The target is a bacterial Clp ATPase C-terminal domain-containing protein.

Target sequence: MDDTVLFKPLTLADIKKIVELQLALLRARLADRHITLDLTDAAKEHIAREGYDPVYGARPLKRFLQRAVETPLSRQLISGEVTDHSRVTVEFKKGELLFETKAAKK

Starting nanobody, numbered sequentially along the chain: QVQLQESGGGLVQPGGSLRLSCAASGFTSSDSRSSWVRQAPGEGREWVSSIGSRSGYPYYADSVKGRFTIARDNVKNTLYLLMDSLKSDDTAVYYCARRVLGDGELPRKYWGQGTQVTVSS

Modelled complex:
């Protein structure tokens, strides 16, 4: 989406909906491993505020999600901190995104 | 290369105000997060405030909400902390920090040397 000319800027609520669409793609990839990904409202709001660019639209948002959520999560998968059948909650506290992981019951 | 330099600390009476500055050099990333962190004598570090480089949206610890204001000047590459209604509990060394996100790299965090703020009657 290109907002550089005559279009109205998207509201924060609109940008949060775009965040949900991008997260759906990530969740689909995690579903093969039975990993549930949840984000708090504070985390989604932070992502929307930091990832959206009124000039370049949603493309920087996808890149921001990759850097801020997907890459750290991939590192936790490699390290074993996140295993198959885990629930991962992304929170926003103290100016940072934090990842909380709970293994599912057997 | 990358440097953060704090200034503006000093001695102030309770109820007073100070403005801290943090000059940055060597940074050009748009995906960074700037923060103020303080450390009182004999205590651990306490997060104070953060601001995003892209959004400019501020976040504050509960202990400073309504009294402190974080701001950025991207032209001067300088981070500010405006502190109002200062209390003795605000006495600490104040550090600025910047966390830079990279493509496929782990984030890097940079710290300044700190500036002393002392609030006493």
């Amino acid at each position: 989406m290109d907002d550089t000319v005559l279009f109205k800027p998207l509201t924060l609520a609109d940008i949060k909906k775009i965040v949900e669409l991008q997260l759906a793609l990530l969740r689909a990839r995690l579903a093969d491993r039975h990993i549930t990904l949840d984000l708090t409202d504070a985390a989604k709001e932070h992502i929307a505020r930091e990832g959206y660019d009124p000039v370049y639209g949603a493309r920087p948002l996808k890149r921001f999600l990759q850097r801020a959520v997907e890459t750290p999560l991939s590192r936790q998968l490699i390290s074993g901190e996140v295993t198959d059948h885990s629930r991962v909650t992304v929170e926003f506290k103290k100016g940072e995104l934090l990842f909380e992981t709970k293994a599912a019951k057997k | 290369q990358v440097q953060l330099q704090e200034s503006g600390g000093g001695l102030v009476q309770p109820g007073g105000s100070l403005r801290l500055s943090c000059a940055a050099s060597g940074f050009t990333s748009s995906d960074s997060r700037s923060s103020w962190v303080r450390q009182a004598p004999g205590e651990g570090r306490e997060w104070v405030s953060s601001i995003g480089s892209r959004s400019g949206y501020p976040y504050y610890a509960d202990s400073v909400k309504g009294r402190f204001t974080i701001a950025r000047d991207n032209v001067k590459n300088t981070l500010y902390l405006l502190m109002d209604s200062l209390k003795s509990d605000d006495t600490a060394v104040y550090y600025c920090a910047r966390r830079v996100l990279g493509d496929g790299e782990l984030p890097r965090k940079y710290w300044g040397q700190g500036t002393q703020v002392t609030v006493s009657s």

All structures and outcomes here are computed predictions, and none has been confirmed by experiment.

## Mutant 1: Y57->Q + D103->W

Binder Y57 lies in CDR2 and D103 in CDR3; their contacts are unknown because the starting nanobody cannot be placed reliably on the target. Against this first incumbent, the mutant's predicted binding is judged worse. Its placement is also uncertain, so contacts offer no explanation.

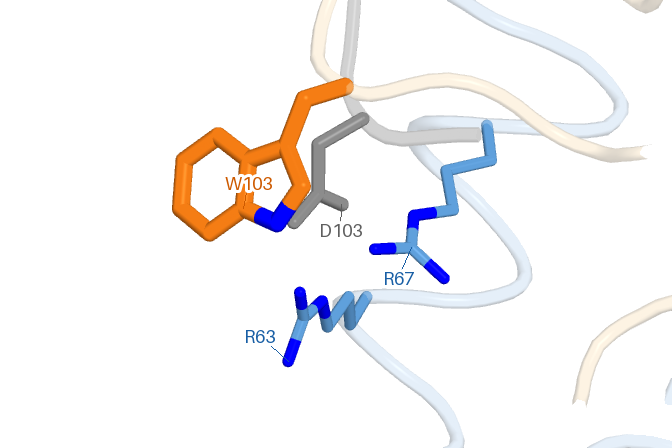
D103->W near target R63 and R67, with the old side chain gray, the new one orange and target residues blue. These views use one predicted model apiece and draw its polar contacts as dashes; the text goes by what most predictions agree on, which may be fewer bonds.

## Mutant 2: S30->D + D31->F

Both substitutions fall in CDR1, where the old residues have no assignable partners. The mutant ranks higher for predicted binding and becomes the incumbent. F31 packs against target P60, R63, F64 and R67, while D30 makes no consistent contact. The new ring probably anchors the loop on a nonpolar patch, though neither substitution is tested alone.

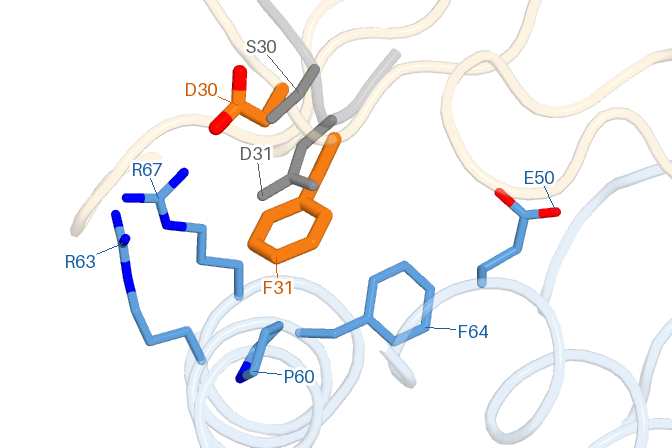
S30->D + D31->F with target E50, P60, R63, F64 and R67.

## Mutant 3: G102->Y

G102 in CDR3 only grazes target R67. Modelled binding after the substitution is stronger, and Y102 is carried forward. The tyrosine also just brushes R67, and binder R33 stops packing against target G95, so the contacts do not explain the gain.

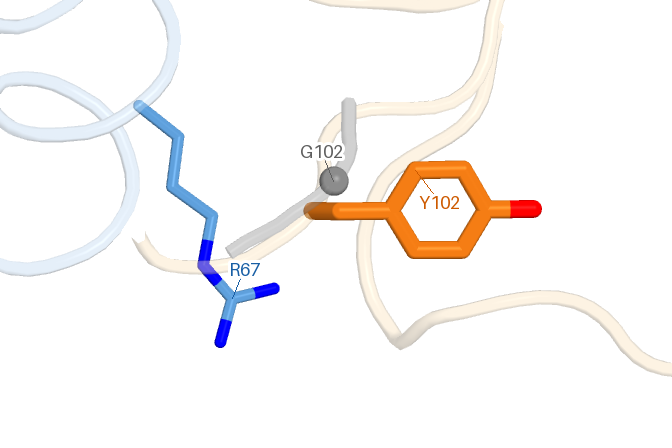
G102->Y beside target R67.

## Mutant 4: D30->K + S55->R

In the incumbent, D30 in CDR1 forms a salt bridge with target R63, while S55 in CDR2 rests against target R49 and hydrogen-bonds to E50. The pair severely compromises predicted affinity. No reliable placement remains, perhaps because both new positive charges land near target arginines.

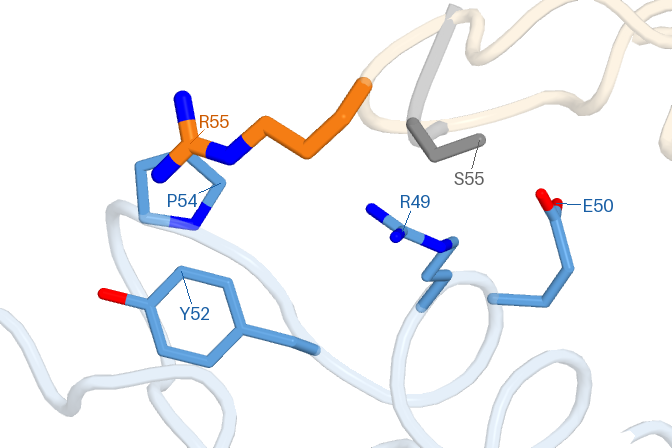
S55->R laid onto the earlier design's pose, with target R49, E50, Y52 and P54.

## Mutant 5: K109->R

K109 in CDR3 makes a salt bridge with target E96. The mutant's computed binding is judged about equivalent, and the incumbent keeps lysine. Arginine forms the same bridge, suggesting that either positive side chain serves.

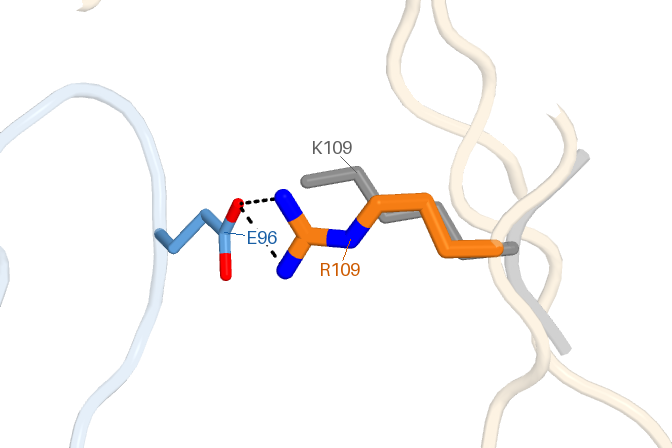
K109->R beside target E96.

## Mutant 6: L101->I

L101 in CDR3 lies against target F64, R67 and A68, and its backbone hydrogen-bonds to R67. Benchmarked against the incumbent, the mutant ranks far lower for predicted binding. It has no dependable pose. Isoleucine is similarly hydrophobic but branches next to the backbone, which may distort the loop's fit.

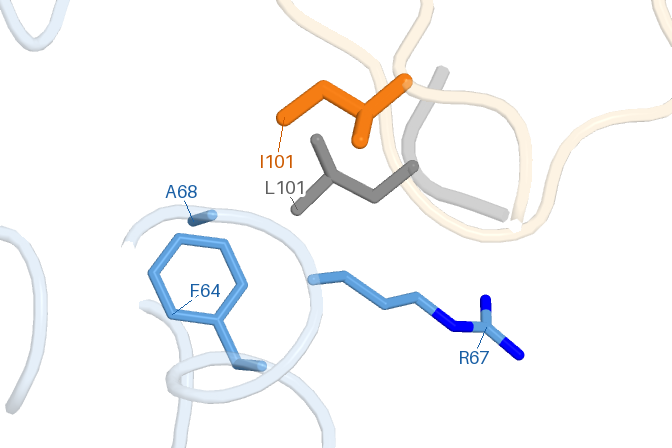
L101->I with target F64, R67 and A68.

## Mutant 7: L101->V

Valine replaces the same leucine, which contacts target F64, R67 and A68. Binding is expected to be much weaker. The nanobody's position is again unresolved; valine shares isoleucine's early branch and may also be too short.

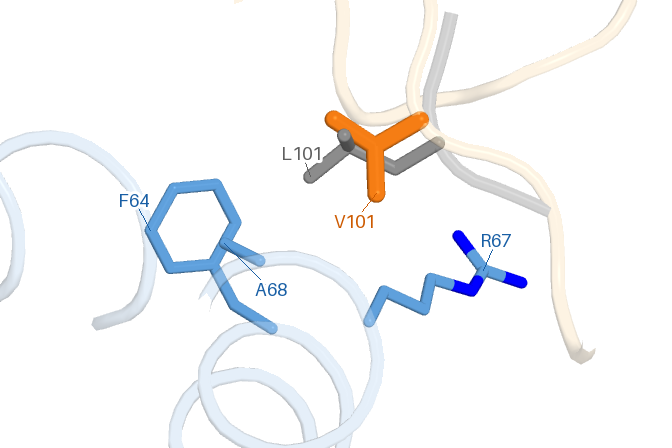
L101->V with target F64, R67 and A68.

## Mutant 8: L101->Y

Tyrosine now takes the place of the leucine facing target F64, R67 and A68. The substitution boosts predicted affinity and joins the incumbent. Y101 retains those contacts and the backbone hydrogen bond, while binder R99 gains packing against target E96. A flat ring plausibly covers the helix surface better.

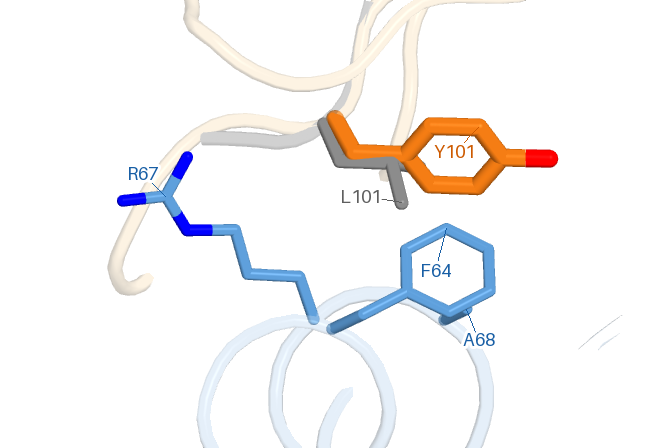
L101->Y with target F64, R67 and A68.

## Mutant 9: Y101->R + D103->Y

In CDR3, Y101 covers target F64, R67 and A68, and D103 lightly touches R67. Predicted binding is judged far worse than the incumbent's. The complex has no clear arrangement. The new arginine may be repelled by target R67, and losing the nearby aspartate could add to that.

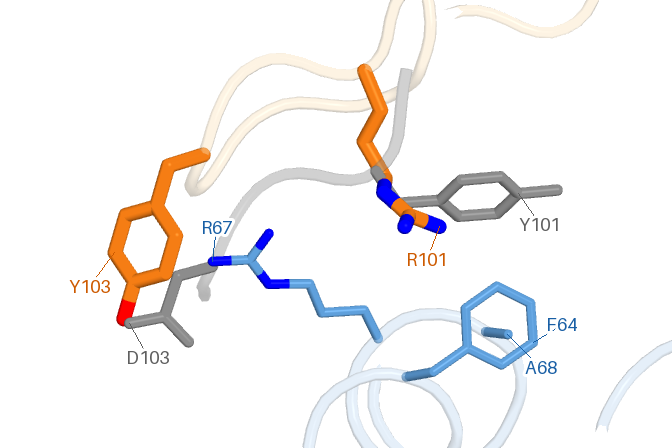
Y101->R + D103->Y with target F64, R67 and A68.

## Mutant 10: Y102->N

Binder Y102 makes only marginal contact with target R67. The mutant ranks about equally for modelled binding, so Y102 stays. Asparagine is just as peripheral, and binder D103 gains a salt bridge to R67. Position 102 apparently does not need a ring.

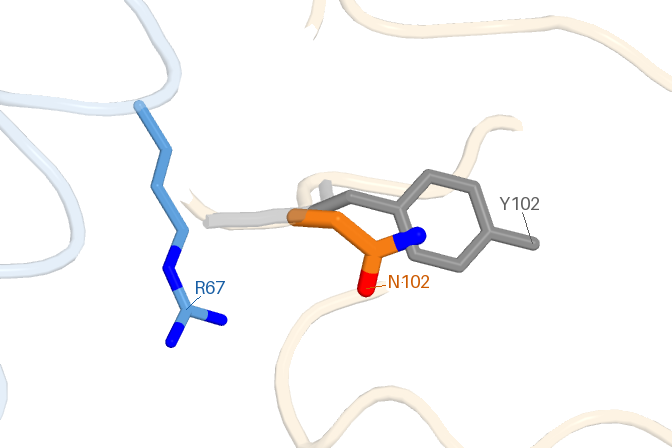
Y102->N beside target R67.

## Mutant 11: Y59->W

Y59 in CDR2 leans on F92 in a target strand. Computed binding after the substitution is weaker. Tryptophan still meets F92, but binder W47 loses its hydrogen bond to the target K94 backbone, and binder R99 its packing on target E96. The larger ring may displace its neighbours.

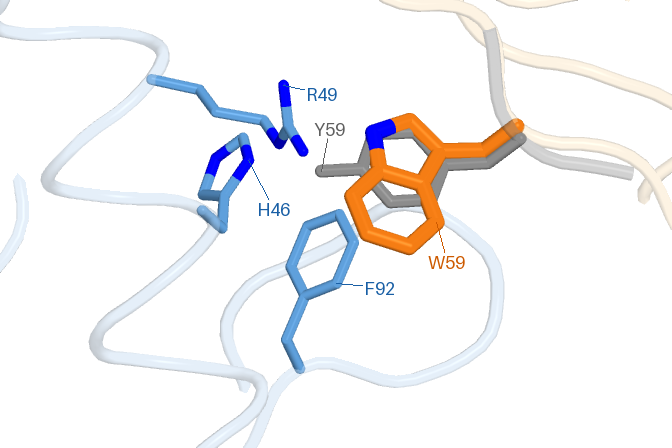
Y59->W with target H46, R49 and F92.

## Mutant 12: P107->L

P107 in CDR3 sits against P72 in a target helix. The substitution sharply reduces predicted affinity. No trustworthy pose emerges, possibly because proline's rigidity is needed to shape the loop.

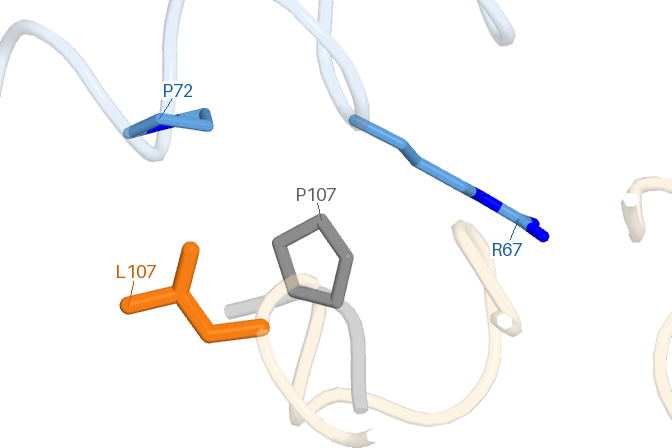
P107->L laid onto the earlier design's pose, with target R67 and P72.

## Mutant 13: R54->T + Y59->T

In CDR2, R54 forms a salt bridge with target D53 and touches P60, while Y59 contacts target F92. Modelled binding is judged far worse. T54 reaches D53 without pairing charges, and T59 only skims target F92 and G95. Binder S55 also trades its contacts for a hydrogen bond to the target R49 backbone. The threonines seem too short to fill the old roles.

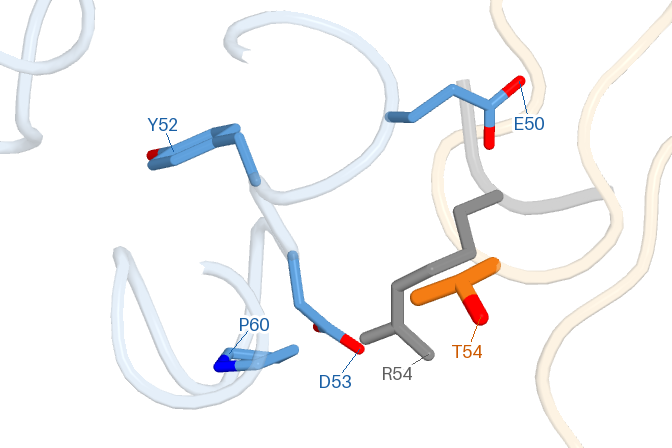
R54->T with target E50, Y52, D53 and P60.

## Mutant 14: R33->T + Y57->F

R33 in CDR1 packs against target H46 and hydrogen-bonds to it and to the G95 backbone; Y57 in CDR2 lies on target R49. The mutant ranks higher for predicted binding and becomes the incumbent. T33 scarcely reaches the old partners, while F57 keeps the R49 contact. Binder R54 and S55 gain backbone-mediated hydrogen bonds with target E50, although binder W47 and R99 lose some packing. Removing the long arginine may let CDR2 settle closer, but the two substitutions' effects cannot be separated.

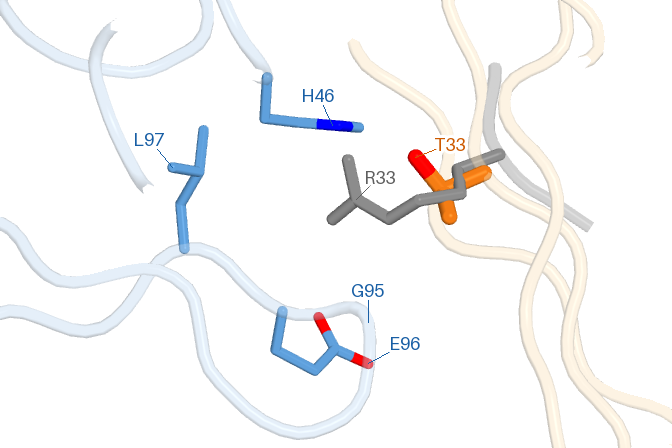
R33->T with target H46, G95, E96 and L97.

## Mutant 15: Y101->N

Binder Y101 spans target F64, R67 and A68. With asparagine, predicted binding is weaker. N101 keeps only the packing on R67, and binder S29, F31 and R54 also lose contacts, despite new polar links from T33 and D103. A small polar side chain probably leaves the nonpolar patch uncovered.

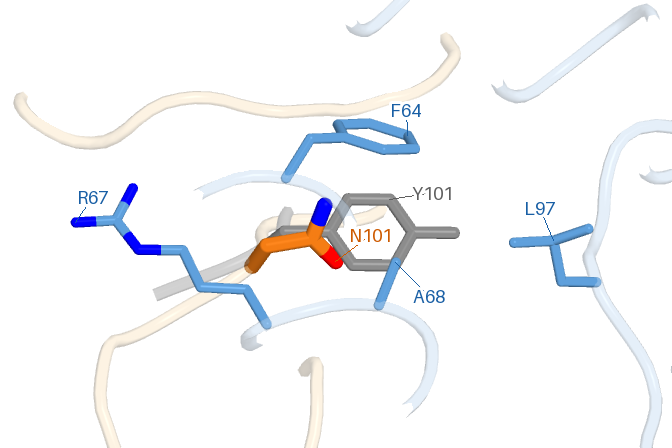
Y101->N with target F64, R67, A68 and L97.

## Mutant 16: Y59->Q + D103->W

Binder Y59 now hydrogen-bonds to target H46 and R49 as well as contacting F92; binder D103 grazes target R67. The pair greatly compromises expected affinity. Q59 meets F92 without those hydrogen bonds, and W103 rests on target Q66. Either the missing bonds or the added CDR3 bulk could be responsible.

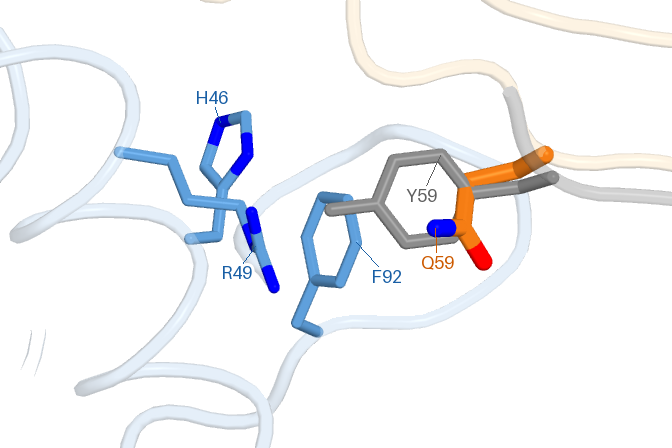
Y59->Q with target H46, R49 and F92.

## Mutant 17: Y59->M + L106->Q

Binder Y59 engages target H46, R49 and F92, while L106 in CDR3 packs against target P72 and R75. Computed binding is judged roughly equivalent, and the incumbent stands. M59 keeps only the F92 contact; Q106 lies against target T71 and R75 and hydrogen-bonds to the T71 backbone. Both may be tolerated, or a gain may offset a loss.

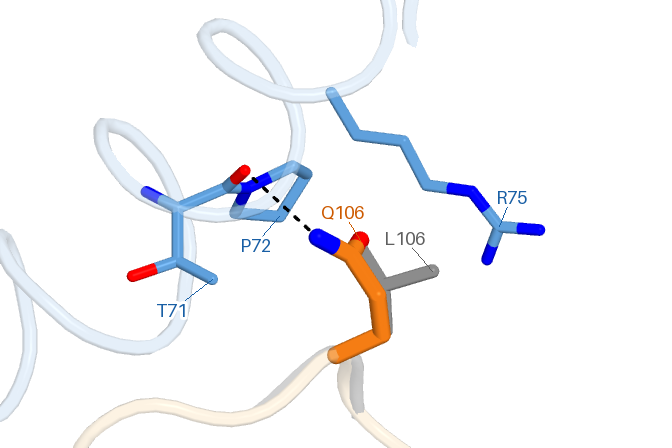
L106->Q with target T71, P72 and R75.

## Mutant 18: F31->L + G52->L

F31 in CDR1 contacts target P60, R63, F64 and R67, and G52 in CDR2 just reaches target E50. The mutant ranks far below the incumbent for predicted binding. L31 retains only R63. L52 presses on target H46, R49 and E50, while binder S53 and R54 lose hydrogen bonds to E50. Lost aromatic coverage and crowding in CDR2 are both plausible causes.

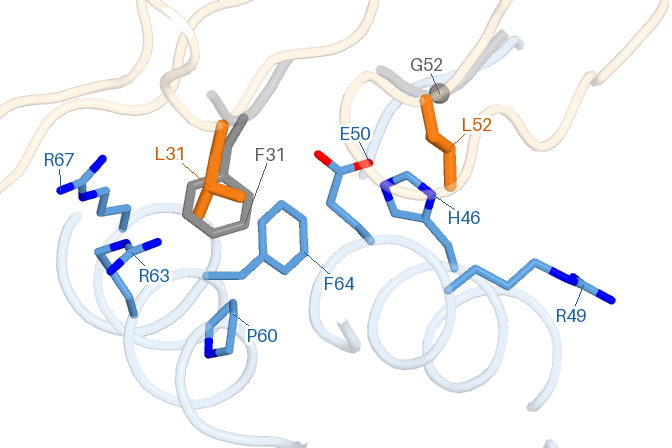
F31->L + G52->L with target H46, R49, E50, P60, R63, F64 and R67.

## Mutant 19: R54->S + S55->T

Both CDR2 residues hydrogen-bond to target E50. R54 also pairs with target D53 and touches P60, and S55 rests on target R49. Modelled binding after the substitutions is weaker. S54 holds only E50 and T55 only R49, though binder S53 gains a hydrogen bond to E50. The lost salt bridge and thinner hydrogen-bond network likely account for the drop.

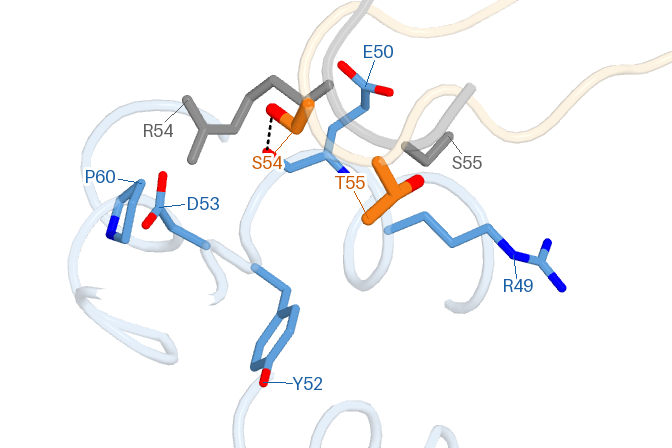
R54->S + S55->T with target R49, E50, Y52, D53 and P60.

## The best design and what the target favors

Mutant 14 is best overall, carrying S30->D + D31->F + R33->T + Y57->F + L101->Y + G102->Y. It ranks far above the start for predicted binding, and its interface is modelled with confidence.

Final sequence: QVQLQESGGGLVQPGGSLRLSCAASGFTSDFSTSSWVRQAPGEGREWVSSIGSRSGFPYYADSVKGRFTIARDNVKNTLYLLMDSLKSDDTAVYYCARRVYYDGELPRKYWGQGTQVTVSS

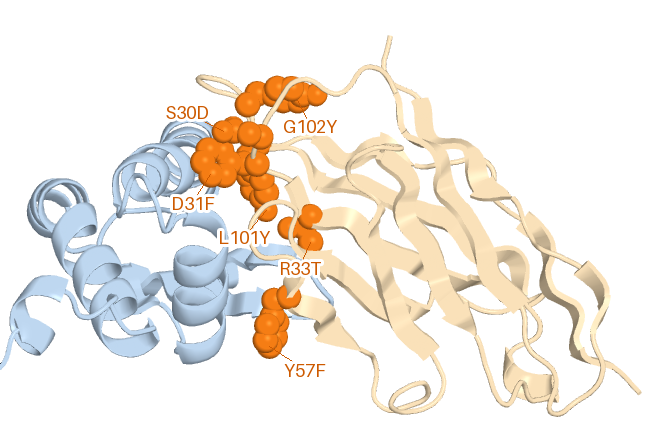
The whole final complex, with the target pale blue, the binder pale orange and side chains that differ from the start as orange spheres.

The predictions favor aromatic rings at binder positions 31 and 101, covering the helical surface around target F64 and R67. At 101, tyrosine outranks leucine, asparagine falls below tyrosine, and isoleucine and valine fare very poorly. Support for F31 comes only from paired substitutions.

In CDR2, they favor small residues at 52 and 55 beside target E50, arginine at 54 reaching target D53, and a ring at 57 against target R49. Tyrosine at 59 suits target H46, R49 and F92, although methionine is tolerated alongside L106->Q. In CDR3, they favor proline at 107 against target P72 and either lysine or arginine at 109 for target E96, which also pairs with binder R99. Position 102 accepts tyrosine or asparagine.

The predictions argue against tryptophan at 59 and, less certainly because the substitutions come in pairs, against bulk at 52 or 103, short side chains at 54 or 59, and new positive charges facing target R49, R63 or R67.